Engineer: The target is a DinB-like domain-containing protein from a Saprospirales bacterium, possibly just one domain of it.

Target sequence: MLLPFEAIIVNRRIFLSMLENYSLEQLNFIPKGYSNNIFWNIAHSVASMQLLVYSLSNSNWRIPKEIVKGYRNGTRPDRLYTQEEVDAVKSILVSSAEQCEKDYNDGYFGDYKGFSTATGFDMNSIEDAINFNLYHEGLHMGYILAIKRFLADIV

The starting design is a 64-residue minibinder: SLEEEYQEALAMNKEMAERMGLTEKEIKKLMKKIRKLPAKSPDDLYKKGLAVIFDYDFFGDYFN

Predicted starting complex, target first:
């Protein structure tokens, strides 16, 4: 069975292009009625892969702890993100997905204890976690595309 | 004992919440919920606790 690493890496390249092409002001913009911004959604996708694939398989994270903890679910933009913070995420955006594929192929991941969610996801293997990661990054791409519609007056 | 196995399952849930990067406040809230889960066995409690942690971490803000 083919795992979705190609699609995940394509998505990471799209995220990288957004970080390269939107201004710091655009990346930080929170539309009225929204709780986050484009940058947070991209950084959150990077952090969430570490939690979903590495933490749930009892494996050590492959990116800095401050990025994982700074952008996990339960965080939100409460100040403007700096260019230095954006650059830190840019530097690992594609490589963290490539490392995940390498770690899978190398047998790095530990035991994945199976469980079923109330929403109907059966999380029985590392492969299920990787497939869920594609779904989850898609949710955040959709959120980004919704935020993007508000950027007309932001340079 | 069976009681000791249930307590170990709860400790394992707490450890996983810590590995997921949840704050002490979040962990306290989730563990209160997990302790009340109806479970057939310690292993069943552990699996249900993982589902609670997973749902909170990946869907909590989205569905709330």

What is the site like?

Analyst: Target helices supply L51, L52, L56, F132, Y135 and H136, and strands add F115, T117, F121 and M123. Loops carrying R72, N73 and K113 border this largely hydrophobic surface. All structures and binding outcomes here are model predictions, not measurements. Substituted residues are always the binder's, and their contact partners the target's. Each mutant is compared with the baseline, the best design so far.

Engineer: What happens with L22E, E26I and F58N? L22 grazes R72, E26 forms a salt bridge with it, and F58 lies against L51, L52, F132 and H136.

Analyst: By the model, this mutant is less likely to bind, and it has no reliable placement. Losing a charge pair and putting an amide among hydrophobic residues could both hurt.

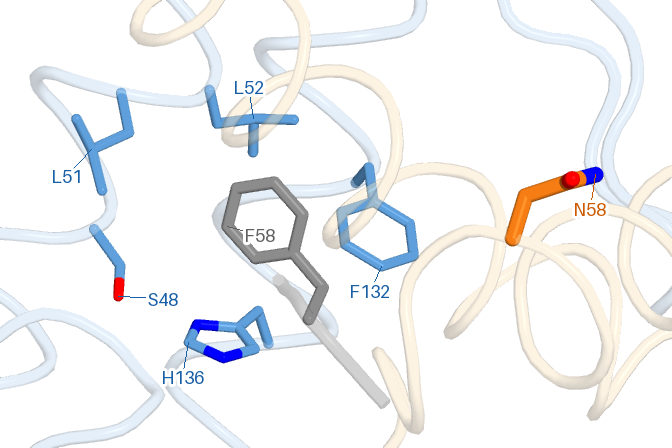
F58N near target L51, L52, F132 and H136, with the old side chain gray, the new one orange and target residues blue. Only one of the repeated predictions is pictured each time, with dashes for its possible hydrogen bonds; the description keeps to bonds found in a majority of the models.

Engineer: And L22H and F58H, along with D55F, where the aspartate rests on T117?

Analyst: Predicted binding is less likely, with no dependable arrangement to inspect. Histidine may be too polar for F58's surroundings, though any of the three could be responsible.

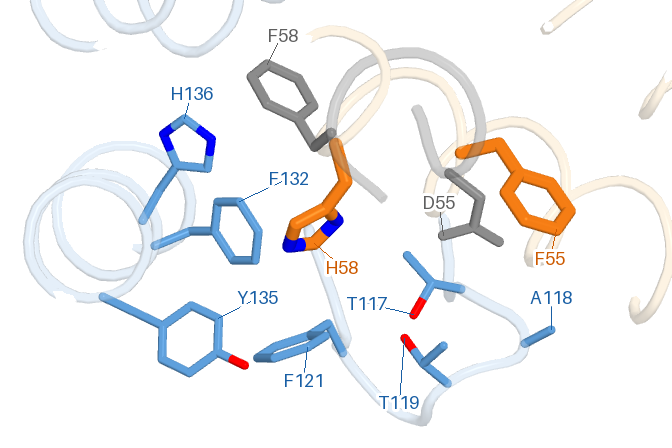
F58H and D55F near target T117, F132 and H136.

Engineer: What about M20S, Y46H and L50F? M20 touches L51 and L56, Y46 meets K113, and L50 contacts K113 and F115.

Analyst: The model finds it less likely to bind and cannot place it confidently. Serine probably falls short of the leucines that methionine reaches, and phenylalanine may crowd position 50.

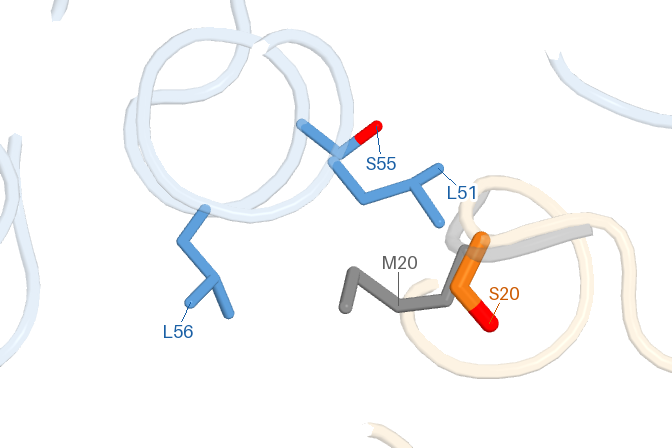
M20S near target L51, S55 and L56.

Engineer: Take R19Y with D61Y. R19 hydrogen-bonds to S55 and the S59 backbone and leans on N58, while D61 skims N73 and G74.

Analyst: This pair is less likely to bind, by the model, and the complex is uncertain. Tyrosine may be unable to reproduce arginine's flexible polar reach.

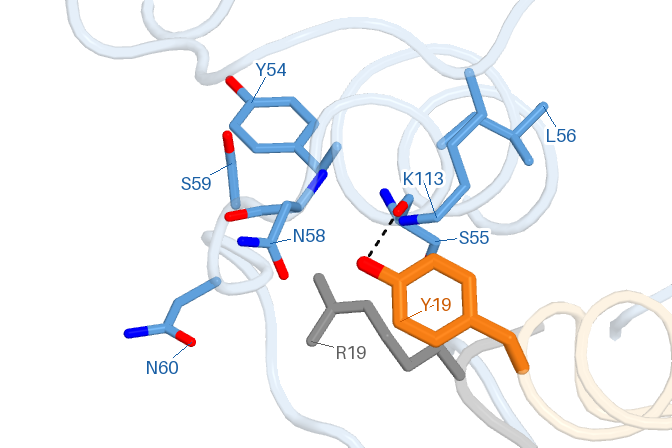
R19Y near target S55, N58 and S59.

Engineer: How about D43Q and D57H? D43 pairs with K113, and D57 pairs with R72 while its backbone hydrogen-bonds to N73.

Analyst: Binding becomes less likely in the prediction, without a trustworthy structure. Both substitutions remove an acid facing a positive target residue, which plausibly costs attraction here.

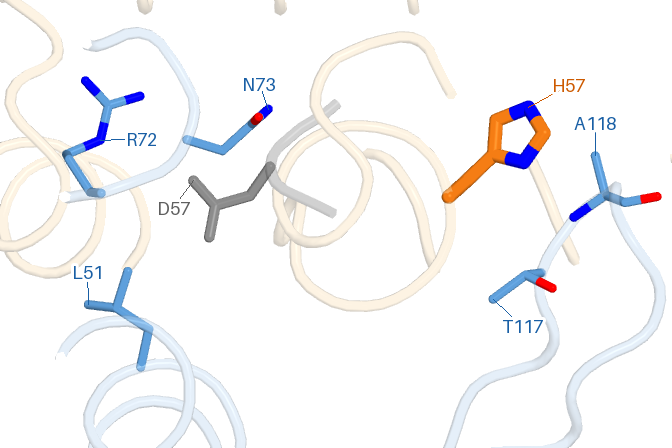
D57H near target R72 and N73.

Engineer: Suppose R19Q, at the residue touching S55, N58 and S59, accompanies K47R, where lysine lies along K113.

Analyst: The model rates that less likely to bind. Both substitutions keep polar side chains, and with no credible placement the cause is unclear.

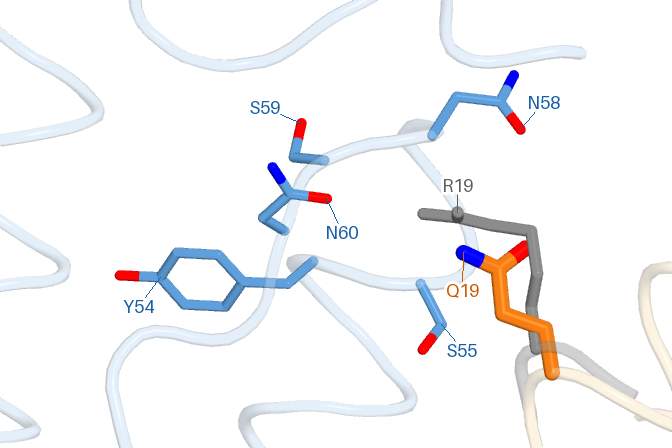
R19Q near target S55, N58 and S59.

Engineer: What of M20E, G21Q and F58Q? M20 and F58 both reach L51, and G21's backbone hydrogen-bonds to R72.

Analyst: It is predicted less likely to bind, with no settled position. Polar groups replace greasy ones on the hydrophobic surface, and losing glycine may also strain the binder's loop.

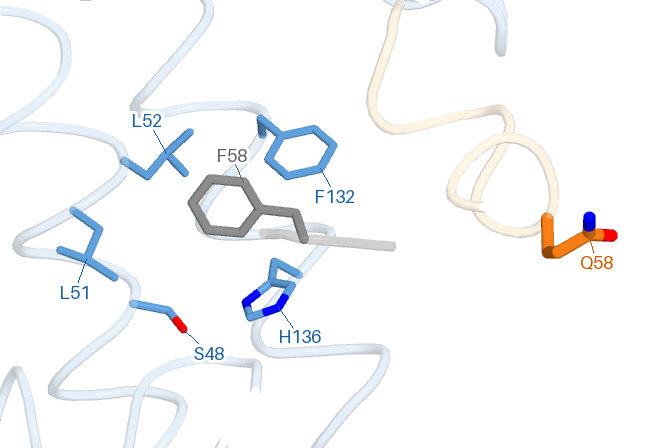
F58Q near target L51, L52, F132 and H136.

Engineer: Consider R19L, F54Y and D57M. R19 bonds to S55 and S59, D57 pairs with R72, and F54 nestles among L52, L56, F115, T117, M123 and F132.

Analyst: By the model, it is less likely to bind, and its placement is doubtful. Burying tyrosine's hydroxyl could be costly, but polar contacts are sacrificed at the other positions too.

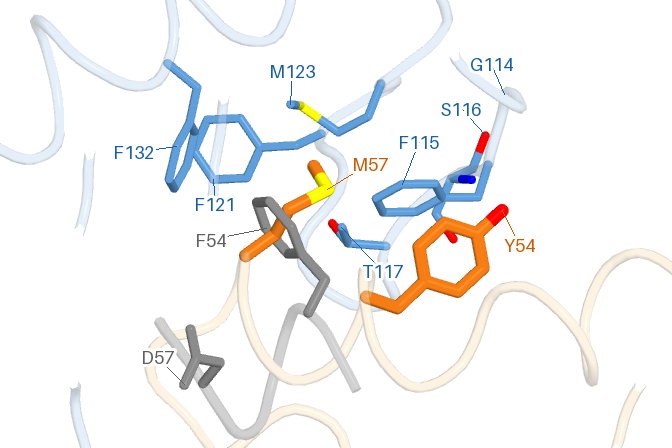
F54Y and D57M with target F115, T117, M123 and F132.

Engineer: And K47H with L50M? Both old residues touch K113, and L50 also meets F115.

Analyst: The prediction makes this less likely to bind, with no convincing complex. Leucine's branched shape may suit that spot, although the histidine could equally be responsible.

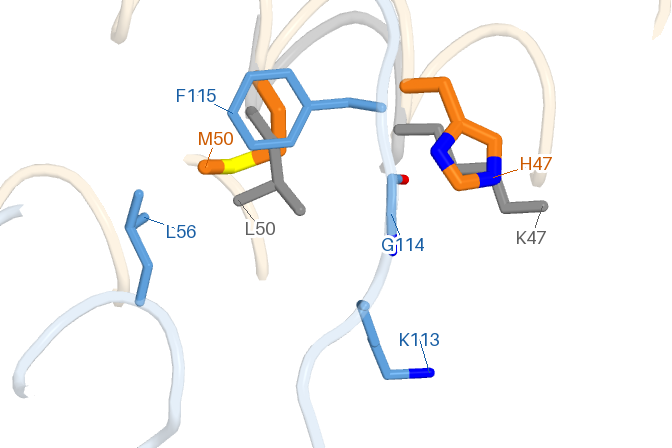
K47H and L50M near target K113, G114 and F115.

Engineer: What do E15K and A17M do? Both positions sit in the binder's first helix, without steady target contact.

Analyst: This mutant is far more likely to bind, by the model, and becomes the baseline. Neither new residue holds the target, but the binder repositions. Its L50 gains target L56, its A51 gains F115, and its F54 gains L51, while its M16 leaves L56 and its R19 loses contacts with S55 and N58. The effect seems indirect, perhaps through how the binder's helices fit together, and neither substitution can be credited alone.

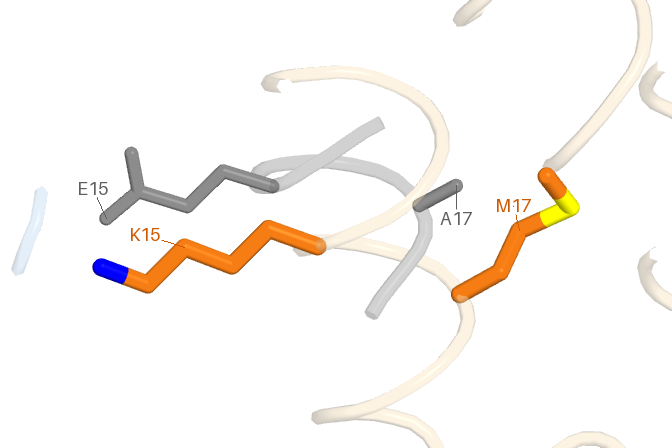
E15K and A17M, with no target residue close enough to draw.

Engineer: From there, what about K47S and F58M? K47 now brushes K113, G114 and F115, and F58 contacts F132, H136 and L139.

Analyst: The model judges it less likely to bind. S47 hydrogen-bonds to the G114 backbone, and M58 touches L52, F132 and H136. However, the binder shifts, and its L50 and F54 lose target L56. That lost hydrophobic contact may outweigh the new bond.

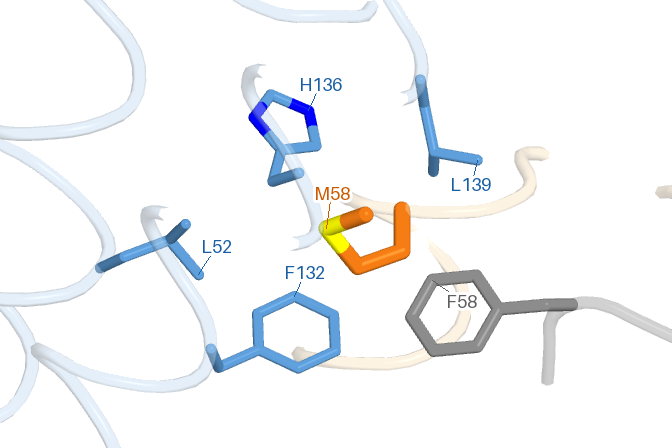
F58M near target L52, F132, H136 and L139.

Engineer: How do M16L and L50F fare? M16 rests against S55, and L50 against L56, K113 and F115.

Analyst: They leave the binder far less likely to bind in the model, with no reliable placement. Every mutant replacing L50 has lost ground, suggesting a close fit there, but each carries other substitutions.

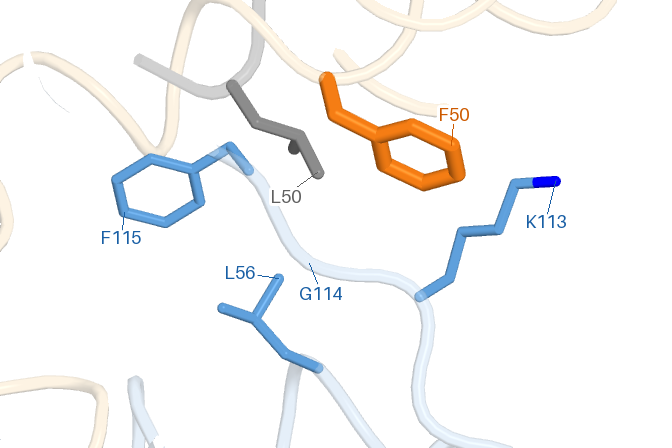
L50F near target L56, K113 and F115.

Engineer: Now pair Y56E with F58M. Y56 only grazes N73, and F58 meets F132, H136 and L139.

Analyst: Binding is more likely, by the model, so both carry forward. E56 hydrogen-bonds to H44, H136 and H140, an apt setting for a carboxylate. M58 touches L139 and bonds through its backbone to Y143, and binder F63 gains T119. Since F58M lost ground alongside K47S, its value may depend on its company.

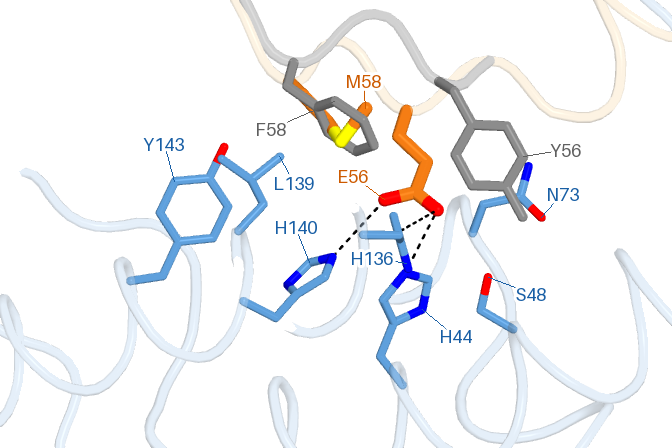
Y56E and F58M near target H44, H136, L139, H140 and Y143.

Engineer: What if E56Y and M58F undo that, with R19G added? E56 holds the histidines, M58 touches L139 and Y143, and R19 skims W61 and K69.

Analyst: The modelled result is far less likely to bind. Y56 makes just a backbone bond to N73, F58 settles by L51, L52, F132 and H136, and G19 hardly reaches W61. The binder moves, and its A51 loses F115. Giving up the histidine bonds probably contributes, and glycine may loosen the first helix.

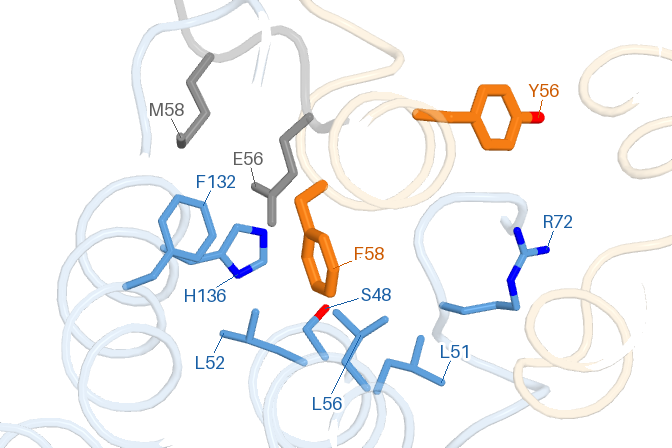
M58F and E56Y with target L51, L52, F132 and H136.

Engineer: And I53V with D55R? I53's backbone bonds to N73, which D55 touches only lightly.

Analyst: This one is less likely to bind, by the model. V53 keeps the backbone bond and R55 finds no steady partner, while binder E56 loses its bonds to H44 and H136. The substitutions may be disturbing that neighbour.

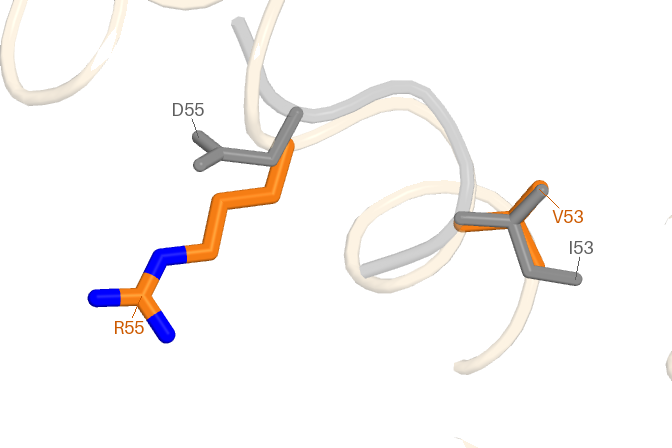
I53V and D55R, with no target residue near enough to show.

Engineer: What about L22M, E26P and D43M? L22 lies against R72, and E26 and D43 form salt bridges with R72 and K113.

Analyst: The model makes it far less likely to bind. Both bridges vanish, M22 scarcely meets R72, and the binder shifts, taking its A51 away from F115. The missing charge pairs are a plausible cause, and proline may also distort the second helix.

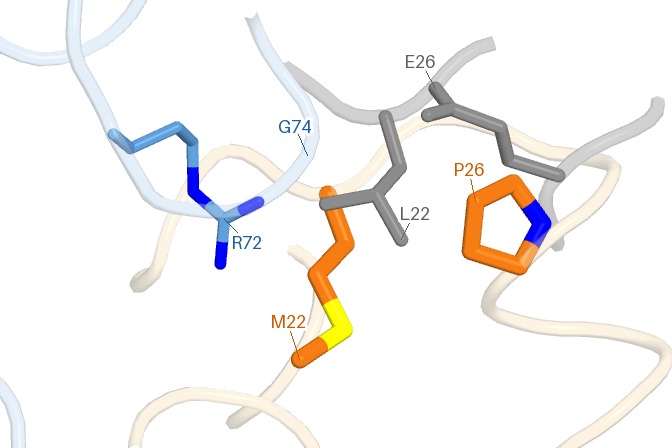
L22M and E26P near target R72 and G74.

Engineer: Take K47S, E56W and D57L. K47 brushes K113 through F115 and N124, E56 bonds to the histidines, and D57 now has no steady partner.

Analyst: Together they are more likely to bind, by the model, and form the new baseline. S47 hydrogen-bonds to the G114 backbone, W56 lies along N73 and G74 with a backbone bond to N73, and L57 reaches L51. Binder M16 and M20 also gain target L56. Broader hydrophobic coverage may more than repay the lost histidine bonds, though no substitution is isolated.

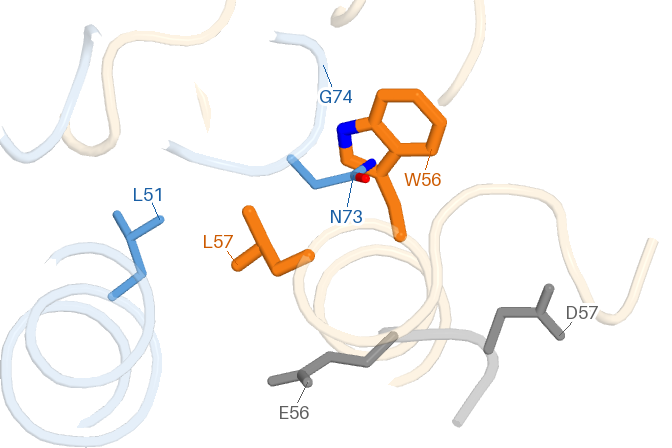
E56W and D57L near target L51, N73 and G74.

Engineer: And L22Y with D55Y? L22 rests on R72, and D55 on T117.

Analyst: Predicted binding is far less likely, and the binder has no dependable position. Bulky rings may crowd these edges. The earlier mutant with rings at both positions also lost ground.

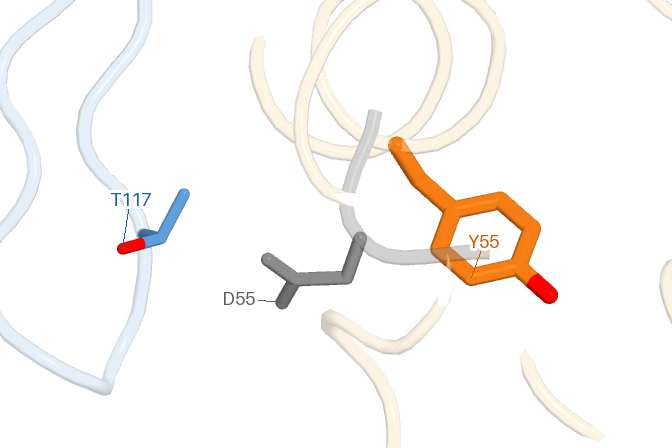
D55Y near target T117.

Engineer: Which design is best overall?

Analyst: The one carrying E15K, A17M, K47S, Y56W, D57L and F58M. By the model, it is far more likely to bind than the start, and its predicted interface is confident.

Its sequence is: SLEEEYQEALAMNKKMMERMGLTEKEIKKLMKKIRKLPAKSPDDLYSKGLAVIFDWLMFGDYFN

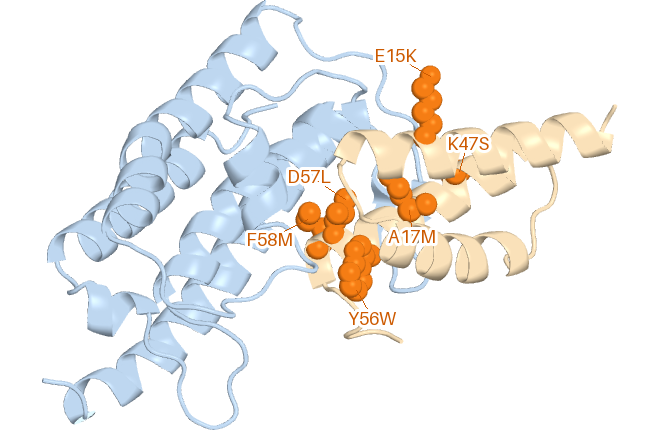
The final complex, with the target pale blue, the binder pale orange and side chains that differ from the start as orange spheres.

Engineer: So what does this target want from a binder?

Analyst: The predictions favor a hydrophobic centre. Binder F54 sits among target L52, F115, M123 and F132, with F59 against F121 and Y135. Binder L50 and A51 cover F115, while M16, M20, L57 and M58 cover the target's L51, L52 and L56 between them.

At the edges, they favor acids at binder positions 26 and 43, facing target R72 and K113, with G21 and S47 providing hydrogen bonds. Position 56 accommodates either glutamate toward the target's histidines or, in the best design, tryptophan along N73 and G74. Lysine at 15 and methionine at 17 are favored as a pair, despite lying outside the interface.

The predictions argue against polar side chains at 20 and 58, replacing L50, rings at 22 and 55, and dropping the edge salt bridges. Each of those cautions rests on combined substitutions, so the individual preferences remain inferences.